# Tuning a nanobody against a DUF1292 domain-containing protein

The starting design is a 119-residue nanobody modelled against a DUF1292 domain-containing protein. Nothing here is measured: both the structures and the effects on binding are computed predictions.

Target sequence: MIRYGDEAWAELKFTKFAYKIEKRDNQWVDVYLTVETAEATPLPLDIIDFKIMVICTHEGHPIQLVTLDEDCDCEYQLTEWEKDQINAFIRSAEINEAIKTKASLVE

Starting nanobody: DVQLVESGGGLVQAGGSLRLSCAASGFTSSSLGMYWGRQAPGKGREWVSGINSNGSFTAYASSVKGRFTISRDNAKNTLYLQMNNLKPEDTALYYCARLNVHQPGSDYWGQGTQVTVSS

The predicted pose of the binder on its target:
Amino acid sequence: MIRYGDEAWAELKFTKFAYKIEKRDNQWVDVYLTVETAEATPLPLDIIDFKIMVICTHEGHPIQLVTLDEDCDCEYQLTEWEKDQINAFIRSAEINEAIKTKASLVE
Amino acid sequence: DVQLVESGGGLVQAGGSLRLSCAASGFTSSSLGMYWGRQAPGKGREWVSGINSNGSFTAYASSVKGRFTISRDNAKNTLYLQMNNLKPEDTALYYCARLNVHQPGSDYWGQGTQVTVSS
């Protein structure tokens, strides 16, 4: 992840995702991810409660990724490789079906 | 102030092509996902195509996949929709939009550009 003002940054390898899906509105769902990282690529030490919110269409297309710390916007931004790992998880058959199921519920 | 201005609409015969443009201002488009939507007469708004901040991921509604191509030029702060093999059912007001991450149901969109496909 990259933070403004840092001279160096390191890319995270994600080893596990846990997820929670919430319907946002008639067009979008939010997928909240919690992550485990490889031992060689730890989260920055100043992060307390890291999550990634992925805003998806009701058909499971990931359009926006938002990094959160303690449920607030985080100063760290994802690299392209980190985004690719997240998008691959979101597009997996299990998650894609879970998104479609949640989006079809009347609430 | 966020502003989105669509252009490139018009009247075209079935099987023809159009390219829509969306000029964005009041935000740095390179940091945000964007999308195209459309509204046909007497119908609700329909999501058409979306693109992430750097253009590495694109998505399409099943009705337009293989015919429409979304792209962006972040240096020009501009979003594009190339529409090929147009059909009469593609007739709609086309608008570009940006997610409002913090306020569901309050996405930013322009006033739209009309596309009319004659048979």
């Amino acid at each position: 992840m990259i933070r403004y003002g840092d001279e160096a940054w390191a890319e995270l390898k994600f080893t596990k995702f846990a997820y929670k899906i919430e319907k946002r509105d008639n067009q979008w769902v939010d997928v909240y991810l919690t992550v485990e990282t490889a031992e060689a690529t730890p989260l920055p030490l100043d992060i307390i409660d890291f999550k990634i919110m992925v805003i998806c269409t009701h058909e499971g297309h990931p359009i926006q990724l938002v990094t959160l710390d303690e449920d607030c916007d985080c100063e760290y931004q994802l690299t392209e490789w980190e985004k690719d790992q997240i998008n691959a998880f979101i597009r997996s058959a299990e998650i894609n079906e879970a998104i479609k199921t949640k989006a079809s519920l009347v609430e | 102030d966020v502003q989105l201005v669509e252009s490139g609409g018009g009247l075209v015969q079935a099987g023809g092509s159009l390219r829509l443009s969306c000029a964005a201002s009041g935000f740095t488009s390179s940091s945000l996902g964007m999308y195209w939507g459309r509204q046909a007469p007497g119908k609700g708004r329909e999501w058409v195509s979306g693109i992430n901040s750097n253009g590495s991921f694109t998505a399409y509604a099943s009705s337009v996949k293989g015919r429409f191509t979304i792209s962006r030029d972040n240096a020009k702060n501009t979003l594009y929709l190339q529409m090929n093999n147009l059909k009469p059912e593609d007739t709609a007001l086309y608008y570009c939009a940006r997610l409002n991450v913090h306020q569901p149901g309050s996405d930013y969109w322009g006033q739209g550009t009309q596309v009319t496909v004659s048979s």

Residues are numbered sequentially along each chain, not by an antibody scheme. All three binding loops meet the target. In CDR1, the backbone of G33 hydrogen-bonds to target Q64, and Y35 rests against target Q27 and W28. In CDR2, N54 hydrogen-bonds to E80 on a target helix, while F57 leans on P62 in a target loop.

CDR3 lies across the target's strands, where its L99 and V101 cover target W28, I55 and V66, and its backbone bonds to target R24 and D25. Framework residues W47 and A59 sit against target H61. Each round makes substitutions in the parent sequence, the best design so far, and is judged against it.

## Round 1: Position 100

Computationally, the binder carrying N to F at position 100 binds less well than the parent sequence. This CDR3 asparagine only grazes target R24, yet with phenylalanine the nanobody has no reliable placement. So light a contact does not explain the loss. N100 stays.

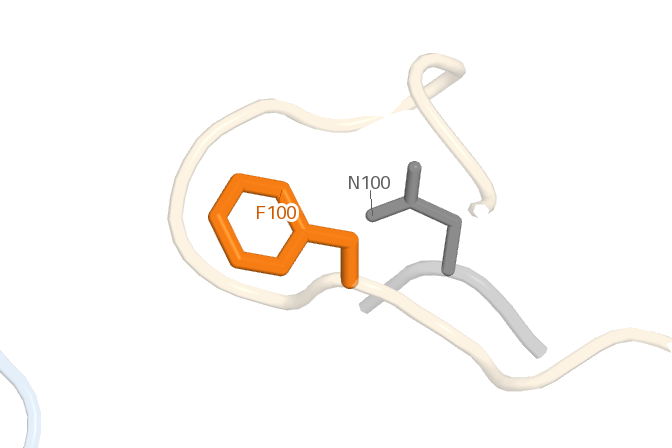
N to F at position 100, with the old side chain gray and the new one orange; target residues, blue in other close-ups, are too distant to appear. These views use one predicted model apiece and draw its polar contacts as dashes; the discussion ignores those that don't recur across predictions.

## Round 2: Positions 35 and 104

Introduced together, Y to W at position 35 and P to N at position 104 are a predicted setback. Binder Y35 hydrogen-bonds to target Q27, and binder P104 rests on target R24. Tryptophan adds bulk and lacks the hydroxyl, while losing proline may loosen CDR3. The variant's pose is too uncertain to say which matters, and neither is kept.

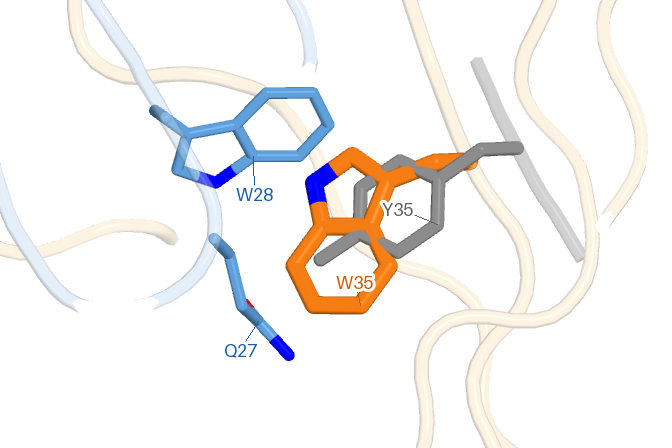
Y to W at position 35, beside target Q27 and W28.

## Round 3: Position 57

The F to Y change at position 57 seems to help predicted binding. The ring still lies against target P62, and neighbouring binder S56 gains a hydrogen bond to target E80. The added hydroxyl may settle CDR2 into its partly polar surroundings. Y57 joins the parent sequence.

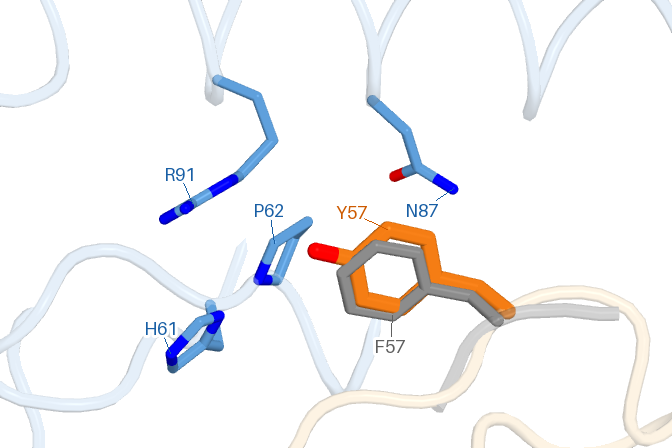
F to Y at position 57, with target H61, P62, N87 and R91.

## Round 4: Positions 33, 51 and 56

A binder carrying G to D at position 33, I to A at position 51 and S to F at position 56 is computed to bind unfavorably compared with the parent sequence. Beforehand, G33 bonds to target Q64, I51 brushes target I63 and S56 bonds to target E80. Afterwards, no dependable pose emerges. Phenylalanine cannot replace serine's hydroxyl, but any of the three could contribute, and all are dropped.

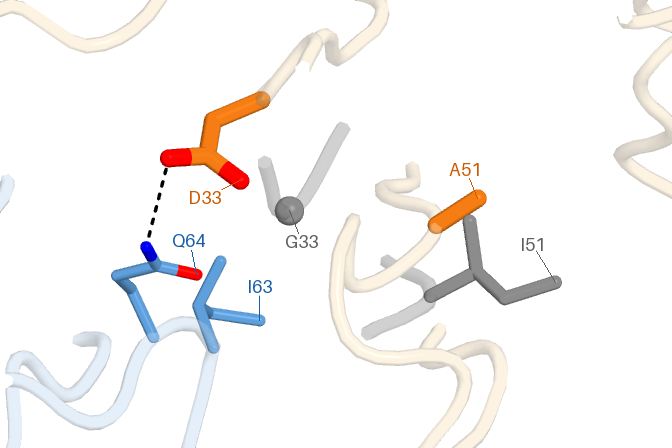
G to D at position 33 and I to A at position 51, near target I63 and Q64.

## Round 5: Position 33

On its own, G to D at position 33 is a large setback for predicted binding. With glycine, the CDR1 backbone reaches target Q64; with aspartate, the nanobody cannot be placed with confidence. This close approach probably leaves little room for a charged side chain. G33 stays.

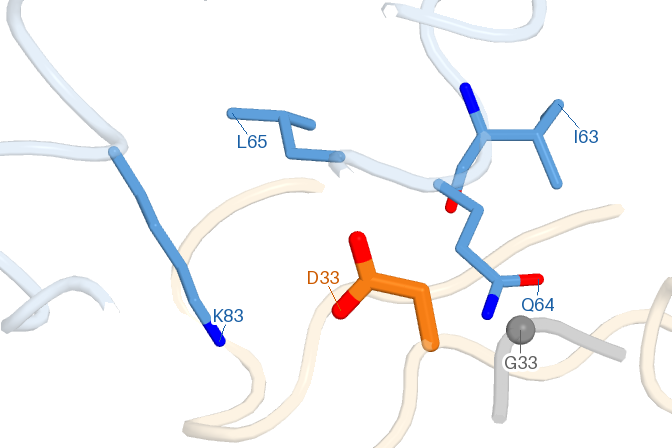
G to D at position 33, among target I63, Q64, L65 and K83.

## Round 6: Positions 33 and 99

Pairing G to D at position 33 with L to P at position 99 seems to hurt modelled binding badly. The parent's G33 bonds to target Q64 and its L99 nestles against target W28, I55 and I63, whereas the variant has no convincing pose. Aspartate alone already does heavy damage, so proline's share is unknown. Both are discarded.

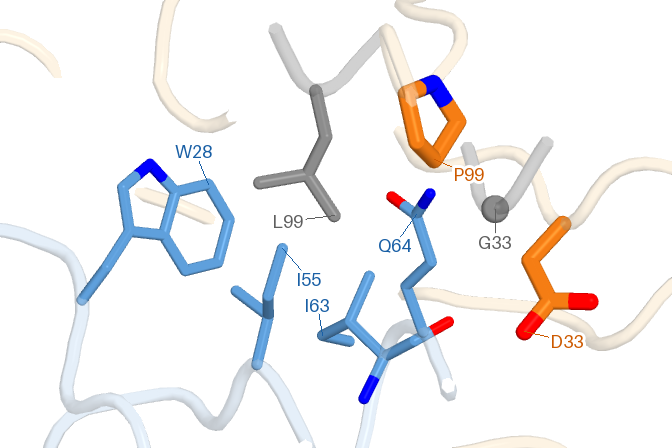
L to P at position 99 and G to D at position 33, with target W28, I55, I63 and Q64.

## Round 7: Positions 104 and 105

Computationally, the binder with P to D at position 104 and G to N at position 105 binds far less well than the parent sequence. Binder P104 touches target R24, and the G105 backbone bonds to target D25. The variant's contacts are uncertain, though trading a rigid proline for a negative charge near target D25 is one plausible cost. The pair is not kept.

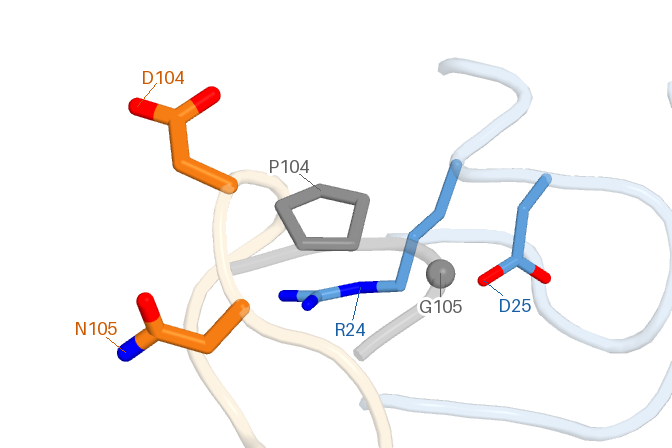
P to D at position 104 and G to N at position 105, laid onto the earlier pose beside target R24 and D25.

## Round 8: Positions 54 and 99

Together, N to S at position 54 and L to V at position 99 are a predicted improvement. Serine preserves the hydrogen bond to target E80. Valine still meets target W28 and I55 but gives up I63. Smaller side chains of similar chemistry may fit more easily, although neither can be credited alone. Both are carried forward.

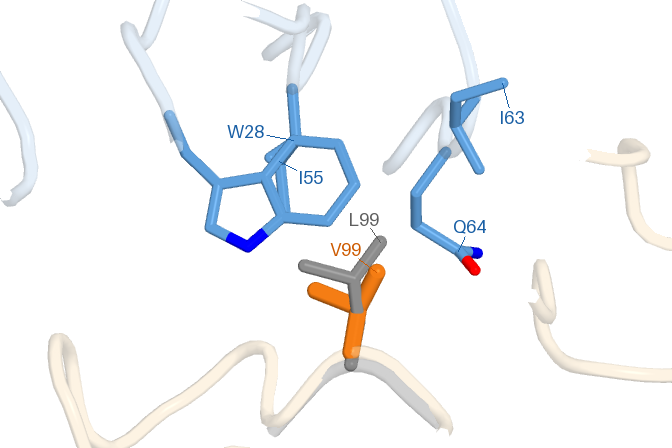
L to V at position 99, with target W28, I55, I63 and Q64.

## Round 9: Positions 56 and 107

Changing S to G at position 56 and D to G at position 107 seems to hurt predicted binding severely. In the parent sequence, these residues hydrogen-bond to target E80 and W28, respectively. Glycines remove both polar side chains and add flexibility, which may be why no clear pose is found. S56 and D107 remain.

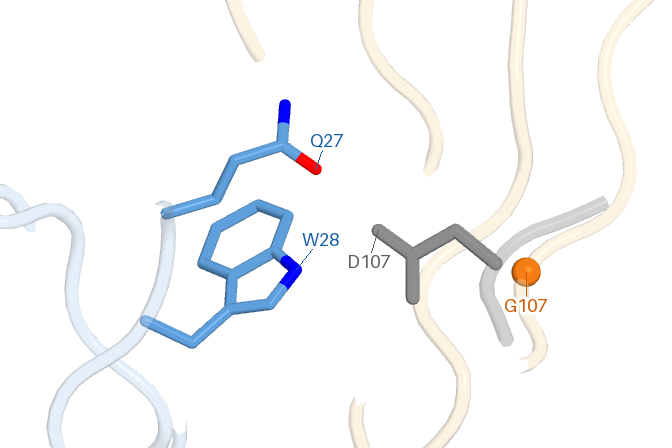
D to G at position 107, near target Q27 and W28.

## Round 10: Position 54

The binder carrying S to M at position 54 is modelled to bind less favorably than the parent sequence. Methionine presses against target E80, where serine makes a hydrogen bond. That carboxylate likely prefers a donor, which both serine and the earlier asparagine supply. S54 stays.

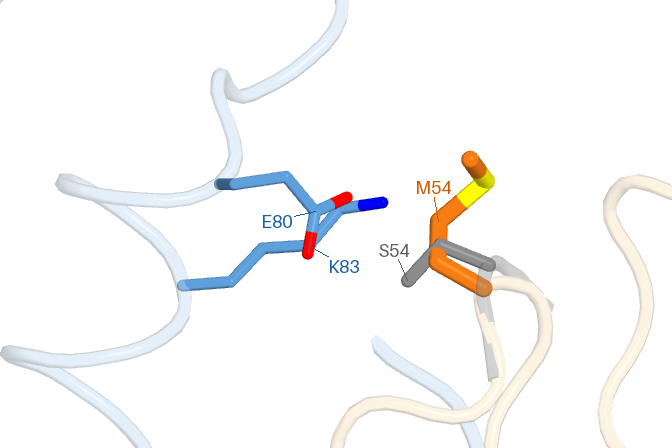
S to M at position 54, beside target E80 and K83.

## Round 11: Position 50

Introduced into this binder, G to R at position 50 is a setback for computed binding. Glycine only skims target I63, while arginine contacts target C72 with the nanobody in a different pose. The original arrangement may have no space for so long a side chain. G50 is retained.

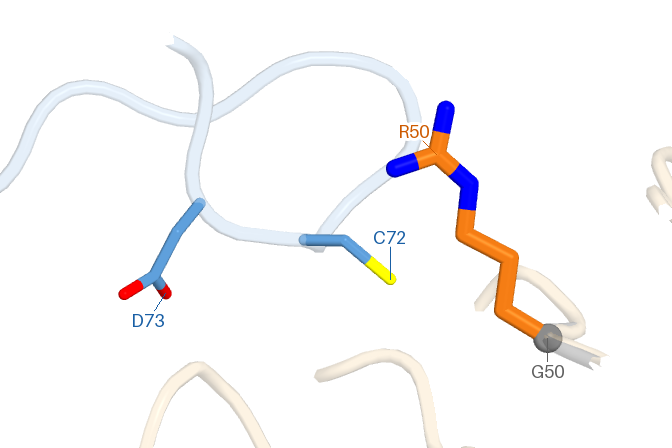
G to R at position 50, with the old binder laid onto the new pose near target C72 and D73.

## Round 12: Positions 57, 99 and 103

The combination of Y to F at position 57, V to P at position 99 and Q to K at position 103 seems to hurt in the prediction. Binder Y57 by now hydrogen-bonds to target H61; that bond goes, as does the one from binder S56 to target E80. Proline keeps target W28 but loses I55, and position 103 hardly reaches target R24 either way. The lost contacts plausibly add up, and the parent sequence stands.

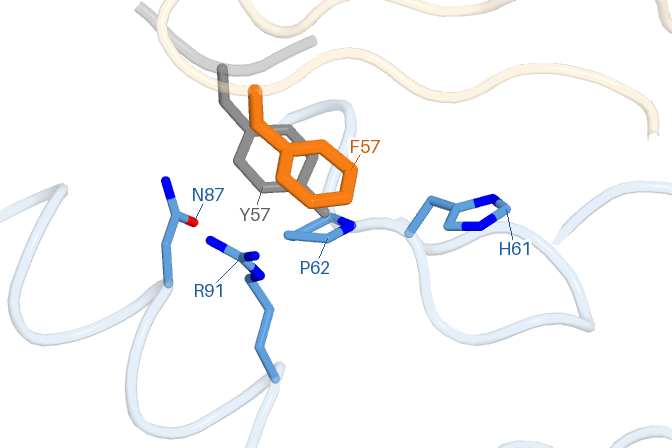
Y to F at position 57, with target H61, P62, N87 and R91.

## Round 13: Positions 31 and 57

Computationally, the binder with S to F at position 31 and Y to F at position 57 binds much less well than the parent sequence. The parent's S31 backbone bonds to target Q64 and its Y57 to target H61, but the variant has no trustworthy pose. Extra bulk in CDR1 may compound the loss of the tyrosine hydroxyl. Neither is kept.

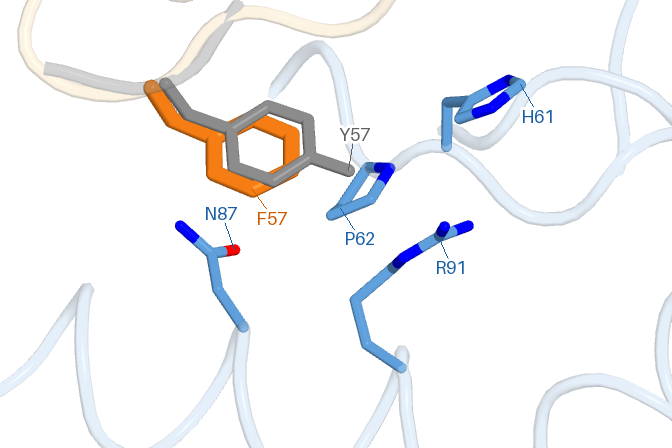
Y to F at position 57, shown against target H61, P62, N87 and R91.

## Round 14: Position 32

In this binder, L to H at position 32 is an improvement for predicted binding. Both residues make only glancing contact with target Q64, and binder W47 loses its contact with target H61, so the contacts do not explain the gain. H32 enters the parent sequence.

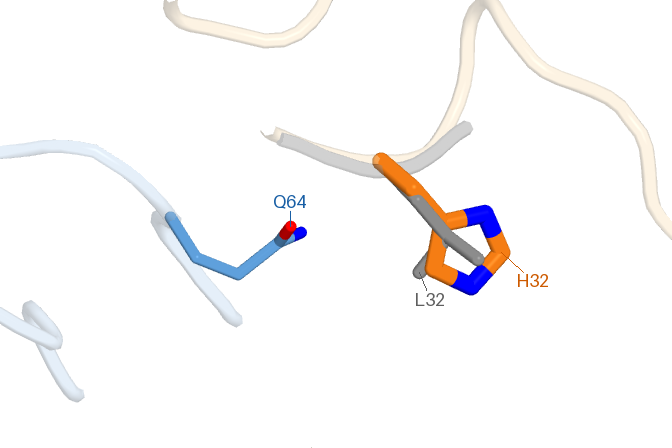
L to H at position 32, near target Q64.

## Round 15: Positions 52, 57 and 101

Changing N to G at position 52, Y to F at position 57 and V to I at position 101 seems to hurt modelled binding greatly. Glycine gives up faint contacts with target P62 and N87. Phenylalanine loses tyrosine's hydrogen bonds to target H61 and R91 and lies against target P62, I63 and L65. Isoleucine keeps the backbone bond to target R24 but loses target I55. Binder W47 regains target H61, apparently too little to compensate, and all three are dropped.

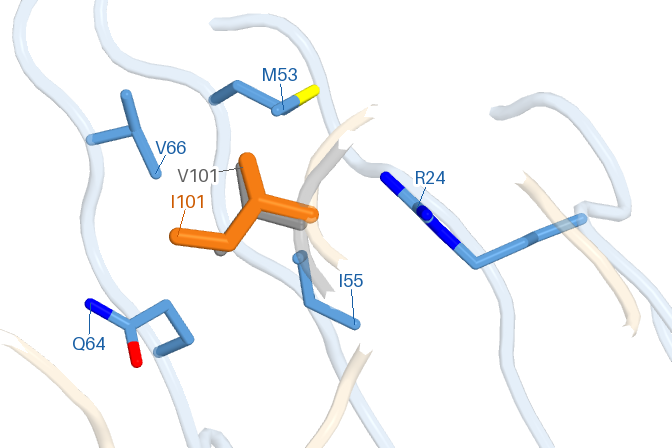
V to I at position 101, among target R24, M53, I55, Q64 and V66.

## Round 16: Positions 29, 53 and 105

The binder carrying S to F at position 29, S to D at position 53 and G to N at position 105 is computed to bind more favorably than the parent sequence. Aspartate turns a hydrogen bond with target K83 into a salt bridge, although it sits near the likewise negative target E80. Position 29 has no lasting target contact before or after, and N105 preserves the backbone bond to target D25. The salt bridge is a plausible cause, but it is not tested alone. All three are carried forward.

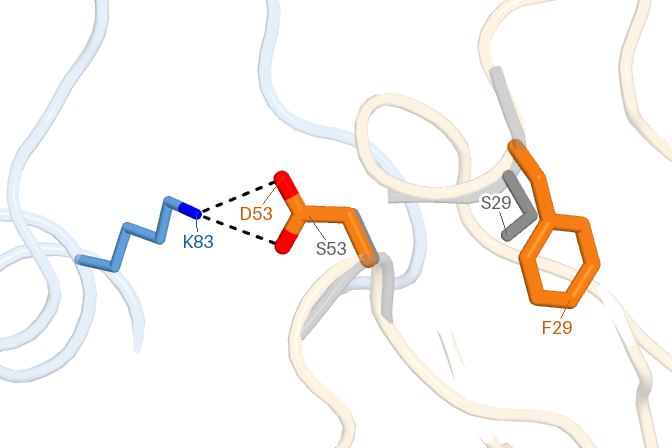
S to D at position 53 and S to F at position 29, with target K83.

## Round 17: Positions 32, 52 and 53

Introduced together, H to L at position 32, N to G at position 52 and D to Y at position 53 are a major predicted setback. Tyrosine touches and hydrogen-bonds to target K83 but cannot form the salt bridge. Glycine again sheds light contacts, and leucine undoes round 14. Elsewhere, binder Y57 loses its bond to target H61, while CDR3 gains packing against target D25 and eases a charge repulsion there. The blame cannot be divided, and none is kept.

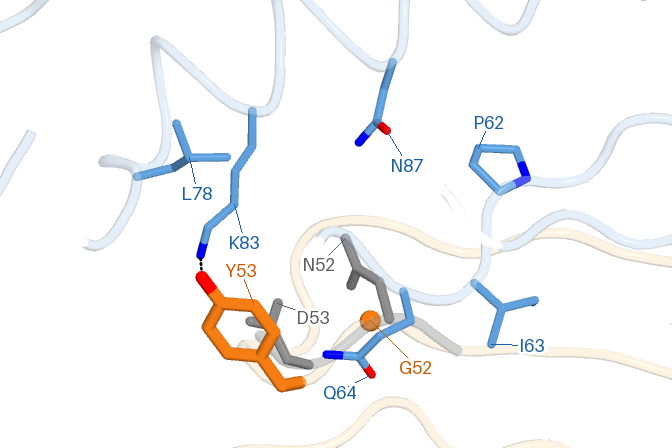
D to Y at position 53 and N to G at position 52, with target residues including P62, I63, K83 and N87.

## Round 18: Position 102

The H to R change at position 102 seems to do nothing appreciable to predicted binding. Histidine now only grazes target R24 and D73, whereas arginine forms a salt bridge with D73. The cost of ordering a long side chain and stripping its water may cancel the attraction. H102 stays.

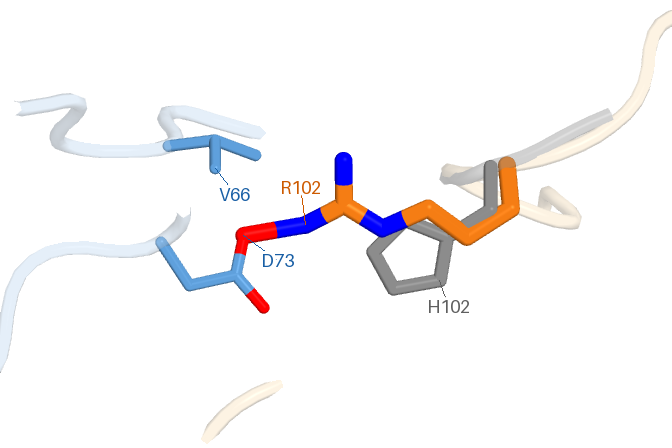
H to R at position 102, near target V66 and D73.

## The final design and what this target wants

The best design comes from round 16. It has a confidently modelled interface and is predicted to bind far better than the start, carrying F29, H32, D53, S54, Y57, V99 and N105.

Final nanobody: DVQLVESGGGLVQAGGSLRLSCAASGFTFSSHGMYWGRQAPGKGREWVSGINDSGSYTAYASSVKGRFTISRDNAKNTLYLQMNNLKPEDTALYYCARVNVHQPNSDYWGQGTQVTVSS

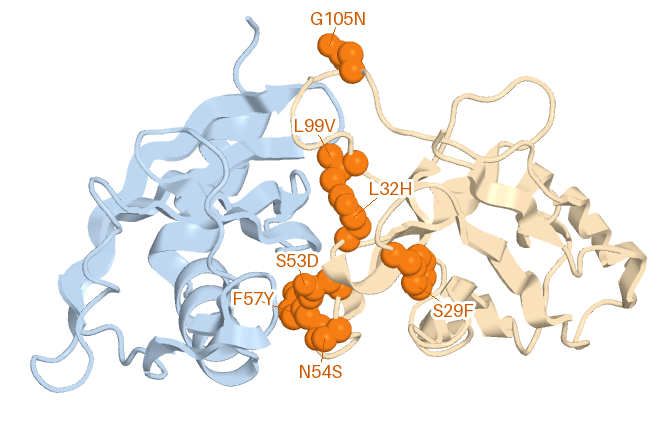
The final complex, with the target pale blue, the binder pale orange and side chains that differ from the start as orange spheres.

Over the target's strands, the predictions favor compact hydrophobic side chains, with binder V99 and V101 covering target W28, I55 and V66. Binder Y35 and D107 also engage target W28. Backbone hydrogen bonds surround this patch, from binder S31 and G33 to target Q64 and from CDR3 to target R24 and D25.

In CDR2, they favor polar partners: small hydrogen-bond donors at 54 and 56 for target E80, tyrosine at 57 for target H61, P62 and R91, and possibly aspartate at 53 for target K83. In CDR1, histidine is preferred to leucine at 32 despite scant contact.

The predictions argue against aspartate at binder position 33, arginine at 50, methionine at 54 and phenylalanine at 100. They favor keeping glycine at 33 and 50, where space appears tight, and keeping the hydrogen-bonding groups that face the target's polar side chains.